A tryptophan sits on a loop of the target, the ubiquitin thioesterase OTU from Caryophyllales, and side chains from two helices of a 94-residue minibinder gather around it. Nothing here comes from a binding experiment: all structures and outcomes are computed.

Target sequence: MPDFNTTQLQIIRIPGDGSCLFRAVVHGSCIIQGKPSPSKSFQKRLADELRDKVVDELIKRRKDAEWYLEDEFDRYICQMRQCHVWGGEPELLMASHVLKMSITVYMIDKKSSNLKIIAEYGQEYGRQNPICVLYHGYGHYDALKCK

Starting binder: NPASEEDFEGGRLYLLFLVAQIYMRLPSPEIIERYKAAARKLLAKAKKGPYKVALILEKALEMAKEAGDDEAGQRKTVDYLTEMADSDLALLPQ

Modelled complex:
């Protein structure tokens, strides 16, 4: 079933580098806080800071994620600190905790071309005005803005 | 939500989203440990058939959402996943 209101979500393109998840999340955080869109260089700086905090949070909350990682935990967190390493599901979960904000992940339904919600994190921080990101299915993330 | 095997682009990362969404809804350590065992088997099977595993996990997520706080309902969710994890994916419907 397709999700509604795709006409009310605007895609904000994010550079397709190893930092795209973190860039998309920090951009979305700025949107939710009513701040201006960050420049590419400022976005990168914020993304790098978020990445390090996310890895610290993974260490604190190891039990929540370790059981389904494809790599040994210490190796995984060592690699994730590197700016070229693409983030995934565990990093979105931890980003919600680091920012104390909810995050909603969308994907395009190829059949309908509508956006559908595939994940929600951080509901304990409030269900209104989540950070919205678009997962493209190849490890790339863009930010989403509600009209 | 892929419509067919040819359309499935999510790969392992999409499956992990589904896995985490189910995990967050489970009410007790005993159910969670059963779930983890089933999920690990399903993720291993996904190397050969990620689309069928996605369909299984999507159904389980809907079951988990419908069950809410009902522990008996969440046991049924994990029972379903355990059955599918032990099944030959070639025999499952598309």

That tryptophan is Trp67. The binder's first helix also runs past target Glu89 and across a sheet carrying Val105, Tyr121 and Tyr135. Below, substituted residues always belong to the binder, and the partners they touch belong to the target.

## Candidate 1: E6A, A20R, Y23F

Glu6 has no steady contact, while Ala20 rests against Glu89 and Tyr23 against Trp67. With these substitutions predicted binding is stronger, making this the best design so far.

Arg20 forms a salt bridge with Glu89 and hydrogen bonds to Tyr68 and the Asp64 backbone. Phe23 stays on Trp67, and Ala6 remains unengaged. A long, positive side chain plausibly suits this acidic spot, though its contribution is not isolated.

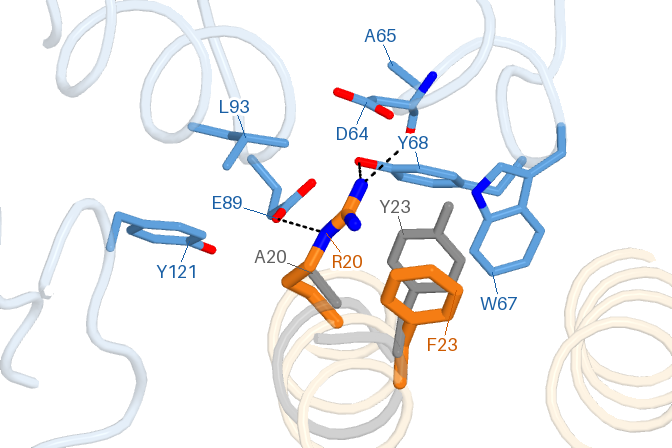
A20R and Y23F near target Asp64, Trp67, Tyr68 and Glu89, with old side chains gray, new ones orange and target residues blue. These views use one predicted model apiece and draw its polar contacts as dashes; the text follows the consensus of the predictions, so the two can differ.

## Candidate 2: R20L, K36V, K47R

Arg20 holds those polar links, Lys36 lies against Trp67, and Lys47 grazes Glu70. The calculation strongly disfavors this candidate and finds no reliable pose. Leucine cannot supply arginine's salt bridge or side-chain hydrogen bonds, which may be part of the reason.

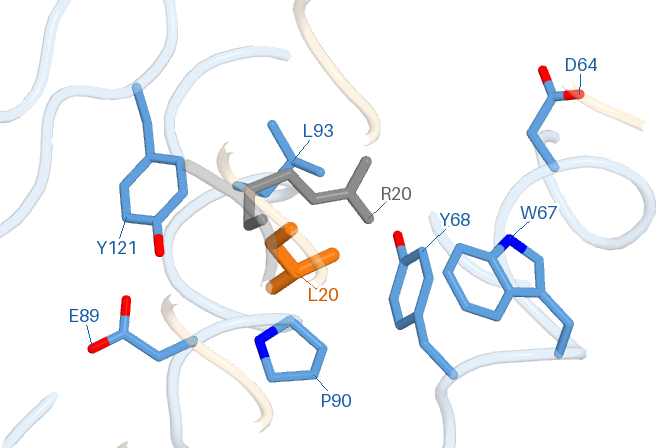
R20L beside target Asp64, Tyr68 and Glu89.

## Candidate 3: L13F, M24L, K36I

Leu13 touches Gly88 and Tyr135, Met24 brushes Glu120, and Lys36 leans on Trp67. Predicted binding is much weaker, with the binder's placement uncertain. A phenyl ring may crowd the space by Gly88, or branched isoleucine may fit poorly at 36.

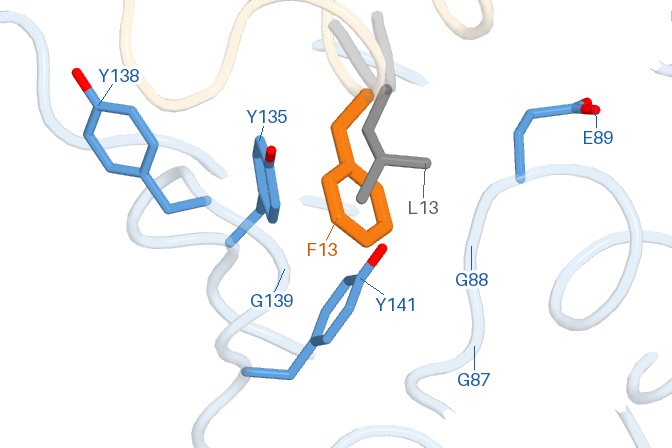
L13F laid onto the earlier design's pose, near target Gly88 and Tyr135.

## Candidate 4: R12K, L13E, Y35R

In the first helix, Arg12 pairs with Glu70 and hydrogen bonds to the Tyr68 backbone, and Leu13 meets Gly88 and Tyr135. In the second, Tyr35 touches Trp67. This combination underperforms in silico.

Glu13 gains a hydrogen bond to the Glu89 backbone. Lys12 keeps the salt bridge but drops the Tyr68 bond, Arg35 leaves Trp67, and binder Arg20 releases Asp64. These losses may outweigh the gain.

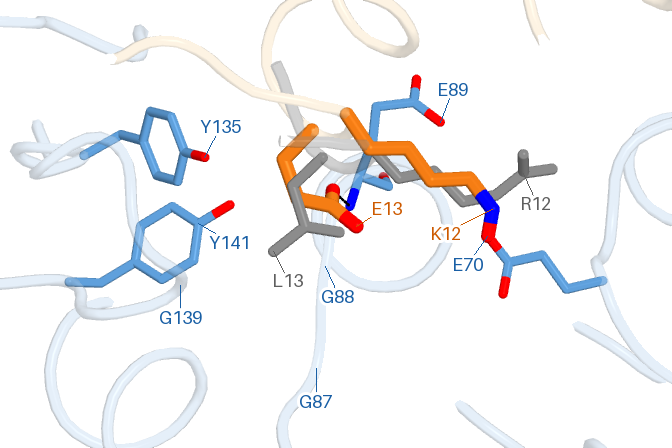
L13E and R12K with target Glu70, Glu89 and Tyr135.

## Candidate 5: R12L, Y14R, F17M

Arg12 pairs with Glu70, Tyr14 lies on Met107, and Phe17 fills a patch including Leu92, Val105 and Tyr121. The candidate is heavily disfavored by the calculation, and no dependable pose emerges. Removing a salt bridge while placing a charge by nonpolar Met107 could explain it.

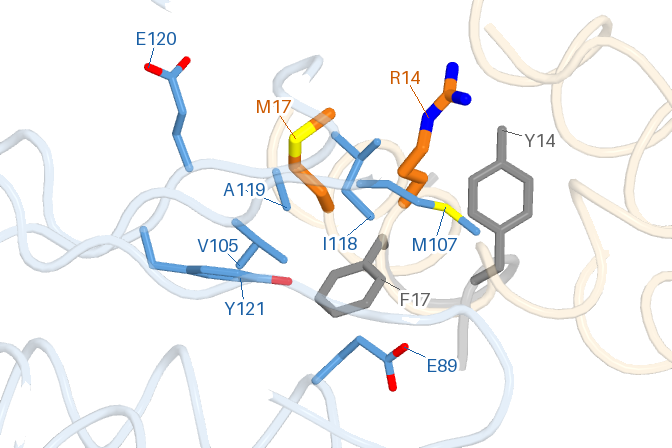
F17M and Y14R among target Val105, Met107 and Tyr121.

## Candidate 6: R12N, M24H, A39V

Arg12 links Tyr68 and Glu70, Met24 skims Glu120, and Ala39 sits against Trp67. Here predicted binding is weaker.

Asn12 offers Glu70 only a hydrogen bond, His24 has no steady partner, and Val39 stays on Trp67. The pose shifts, breaking the bond from binder Gly10 to Tyr135. Arginine's combined charge and reach may be hard to replace.

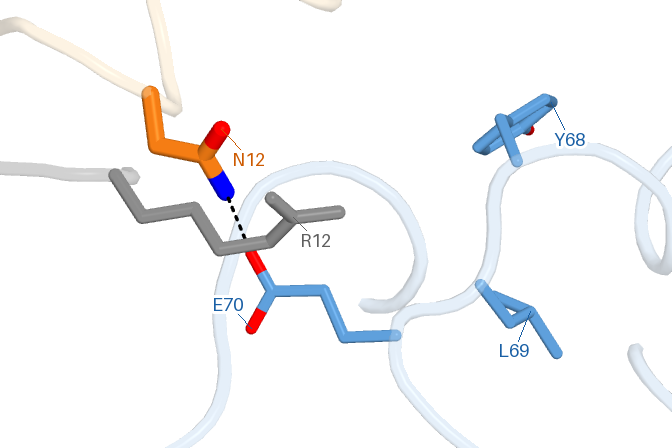
R12N next to target Tyr68 and Glu70.

## Candidate 7: L13E, R40K, A44E

Leu13 contacts Gly88 and Tyr135, Arg40 lies along Trp67 and hydrogen bonds to its backbone, and Ala44 has no steady partner. The result outperforms by a wide margin in silico and becomes the best design so far.

Glu13 keeps leucine's contacts and adds the Glu89 backbone bond. Lys40 touches Trp67 without a hydrogen bond, and Glu44 stays off the target. A carboxylate accepting a backbone NH is a plausible source of the gain, although L13E did not carry candidate 4, so the accompanying substitutions matter.

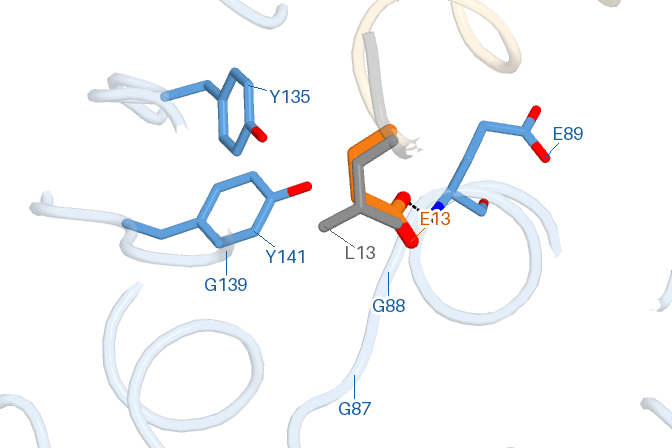
L13E by target Gly88, Glu89 and Tyr135.

## Candidate 8: E13F, K40N

Glu13 bonds to the Glu89 backbone, and Lys40 rests on Trp67. Predicted binding becomes far weaker, without a trustworthy pose. As in candidate 3, phenylalanine may be too bulky at 13, and it cannot make that bond. Asparagine may also be too short for Trp67.

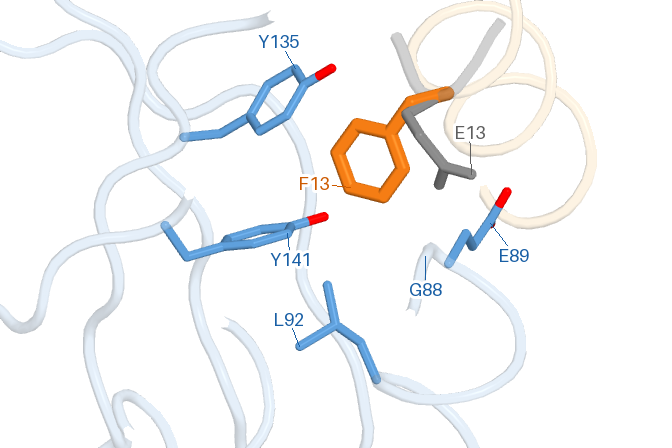
E13F facing target Gly88, Glu89 and Tyr135.

## Candidate 9: F17L, K40R

Phe17 spreads across the sheet, reaching Tyr135 and Tyr141, while Lys40 touches Trp67. The calculation favors this pair, which is carried forward as the best design so far.

Leu17 covers less surface but keeps Glu89, Val105, Ala119 and Tyr121, and the restored Arg40 lies on Trp67. Binder Glu13 now hydrogen bonds to Tyr141, suggesting that the smaller hydrophobic side chain makes room for it.

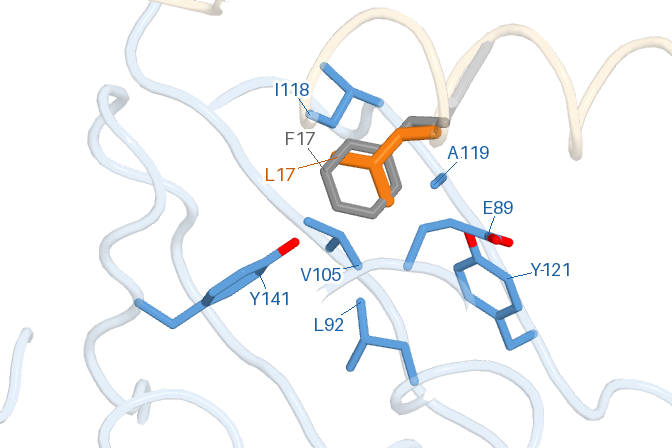
F17L with target Val105, Ala119, Tyr121 and Tyr141.

## Candidate 10: A3K, E9D, F23L

Ala3 just reaches Lys111, and Phe23 sits on Trp67. Glu9 forms a salt bridge with Lys110 and a backbone-to-backbone hydrogen bond with Tyr138. Predicted binding is essentially unchanged, and the substitutions are not kept.

Asp9 preserves both links, so a shorter acid appears adequate. Lys3 settles against Lys111 while Leu23 nearly loses Trp67, changes that may be minor or may cancel.

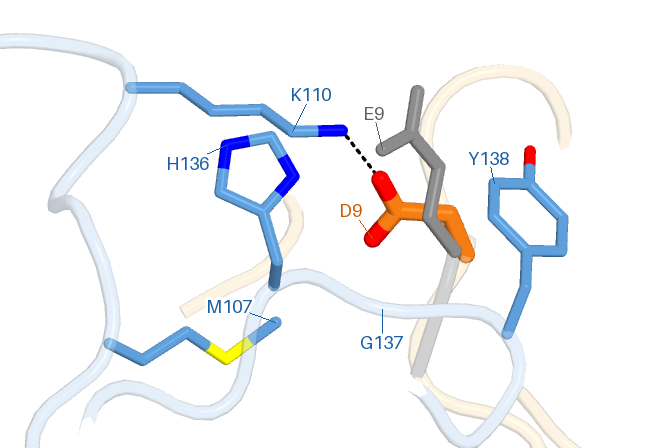
E9D near target Lys110 and Tyr138.

## Candidate 11: F8I, K36I

Phe8 has no steady target contact, and Lys36 lies on Trp67. In silico, this candidate underperforms badly.

Ile8 is likewise unengaged and Ile36 still touches Trp67, yet binder Glu9 loses both Lys110 and Tyr138. Phe8 may help shape the binder's loop, although every candidate replacing Lys36 has also fared poorly.

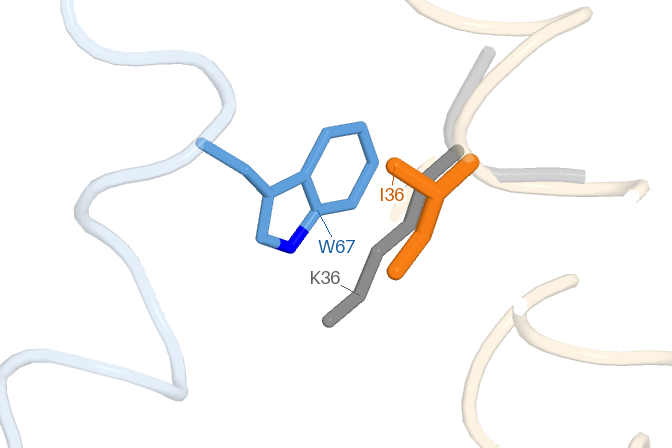
K36I beside target Trp67.

## Candidate 12: A3K, G10Q, L43E

Gly10 hydrogen bonds through its backbone to Tyr135, while Ala3 and Leu43 only graze Lys111 and Tyr68, respectively. Much weaker binding is predicted, and the pose is unresolved. A3K was tolerated in candidate 10, so suspicion falls on a side chain crowding position 10 or a charge at 43 unsettling the binder.

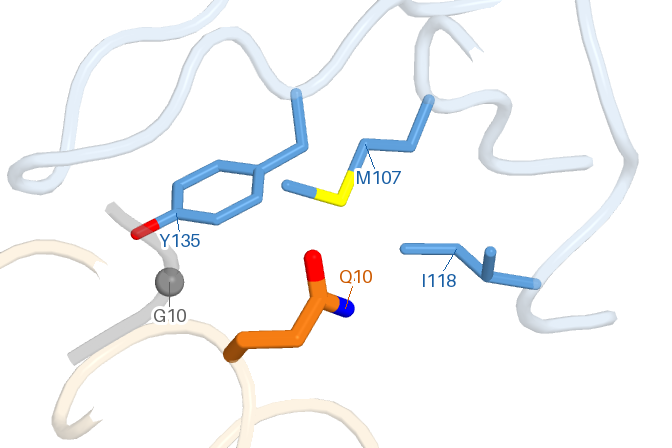
G10Q laid onto the earlier design's pose, near target Met107 and Tyr135.

## Candidate 13: F8Y, L17R

Phe8 stays off the target, and Leu17 nestles against Val105, Ala119 and Tyr121. The calculation disfavors these substitutions by a large margin.

Arg17 bonds to the Ile118 backbone but leaves Val105 and Tyr121, as might be expected of a charge on a nonpolar patch. Tyr8 makes no steady contact, binder Tyr14 loses Met107 and Ile118, and binder Glu9 again loses its Tyr138 bond.

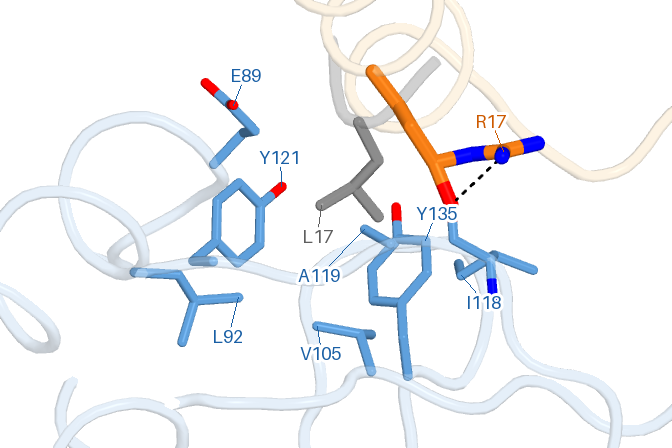
L17R among target Val105, Ile118 and Tyr121.

## Candidate 14: E9P, L17Q

Glu9 holds Lys110 and Tyr138, and Leu17 covers Val105 and Tyr121. Predicted binding is considerably weaker.

Pro9, which lacks both a charge and a backbone NH, touches Met107 instead. Gln17 leaves Val105 and Tyr121 and bonds to Tyr141, which binder Glu13 loses. Either disruption could be costly.

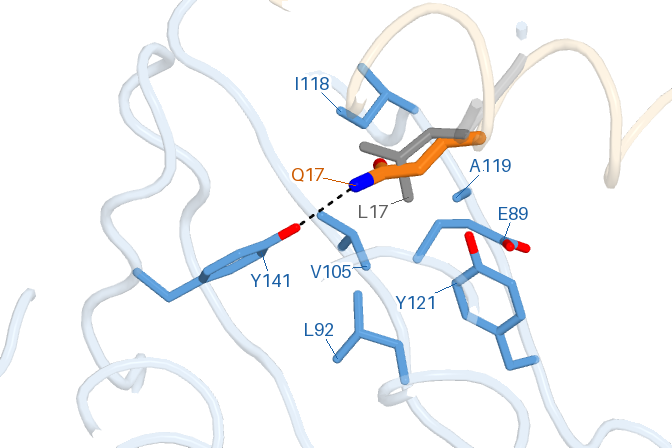
L17Q with target Val105, Tyr121 and Tyr141.

## Candidate 15: G10F, E13T, K36L

Gly10 bonds to Tyr135, Glu13 to Tyr141 and the Glu89 backbone, and Lys36 flanks Trp67. This set greatly underperforms in silico and yields no convincing pose. Phenylalanine may not fit where glycine sat, and threonine is probably too short for glutamate's bonds.

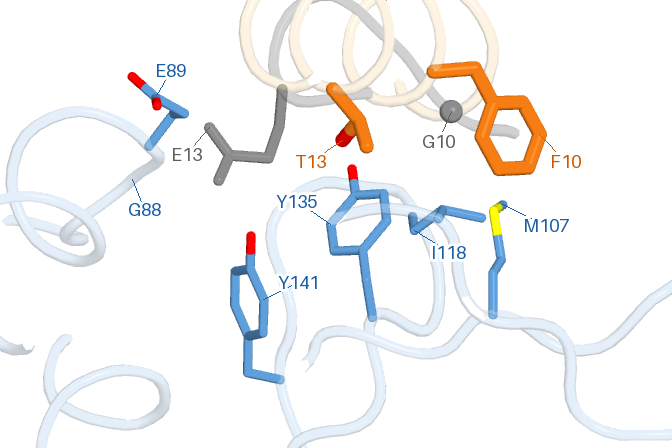
E13T and G10F laid onto the earlier design's pose, near target Glu89, Tyr135 and Tyr141.

## Candidate 16: A3R, E9G, Q21E

Ala3 brushes Lys111, Glu9 pairs with Lys110, and Gln21 touches Ala119 and bonds to the Glu120 backbone. The combination is strongly disfavored by the calculation, its pose left in doubt. Glycine removes the acid facing Lys110, and Glu21 may be repelled by Glu120.

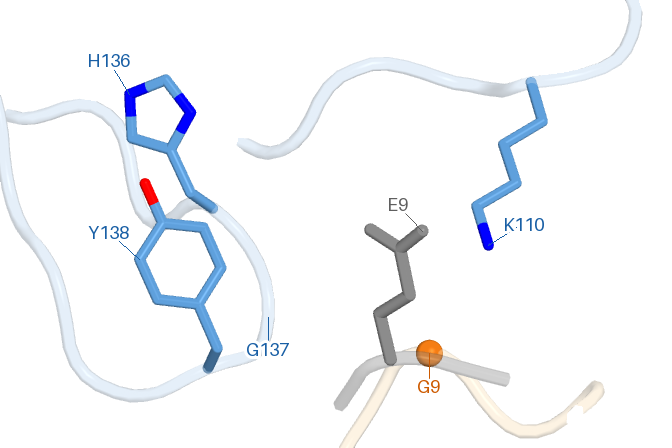
E9G by target Lys110 and Tyr138.

## What the target wants

Candidate 9 is the best overall, with far stronger predicted binding than the start and a confidently modelled interface. It carries E6A, L13E, F17L, A20R, Y23F and A44E.

Final binder: NPASEADFEGGREYLLLLVRQIFMRLPSPEIIERYKAAARKLLEKAKKGPYKVALILEKALEMAKEAGDDEAGQRKTVDYLTEMADSDLALLPQ

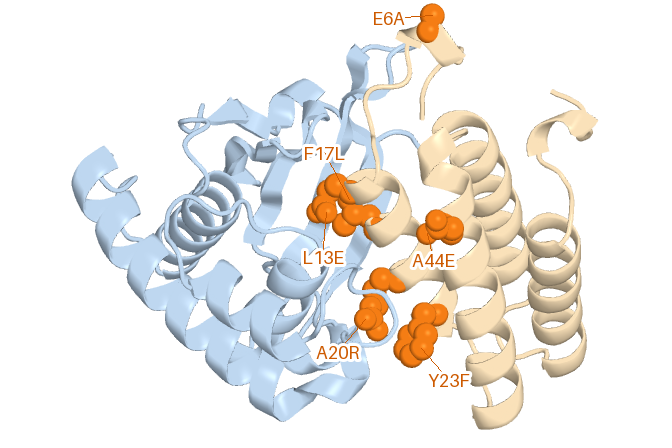
The final complex, with the target pale blue, the binder pale orange and side chains that differ from the start as orange spheres.

Because substitutions came in groups, individual preferences are inferences. The predictions favor binder arginines at 12 and 20, facing target Glu70 and Glu89, and an acid at 9 for target Lys110. They favor glycine at 10, glutamate at 13 to meet target Tyr141 and the Glu89 backbone, and leucine at 17 on the nonpolar patch. Binder Tyr14 covers target Met107, while binder Val19, Phe23, Lys36, Ala39 and Arg40 surround target Trp67.

The calculations argue against bulky side chains at binder positions 10 and 13, polar ones at 17, and aliphatic replacements for Lys36. They also suggest leaving binder Phe8 alone, even though it makes no steady contact with the target.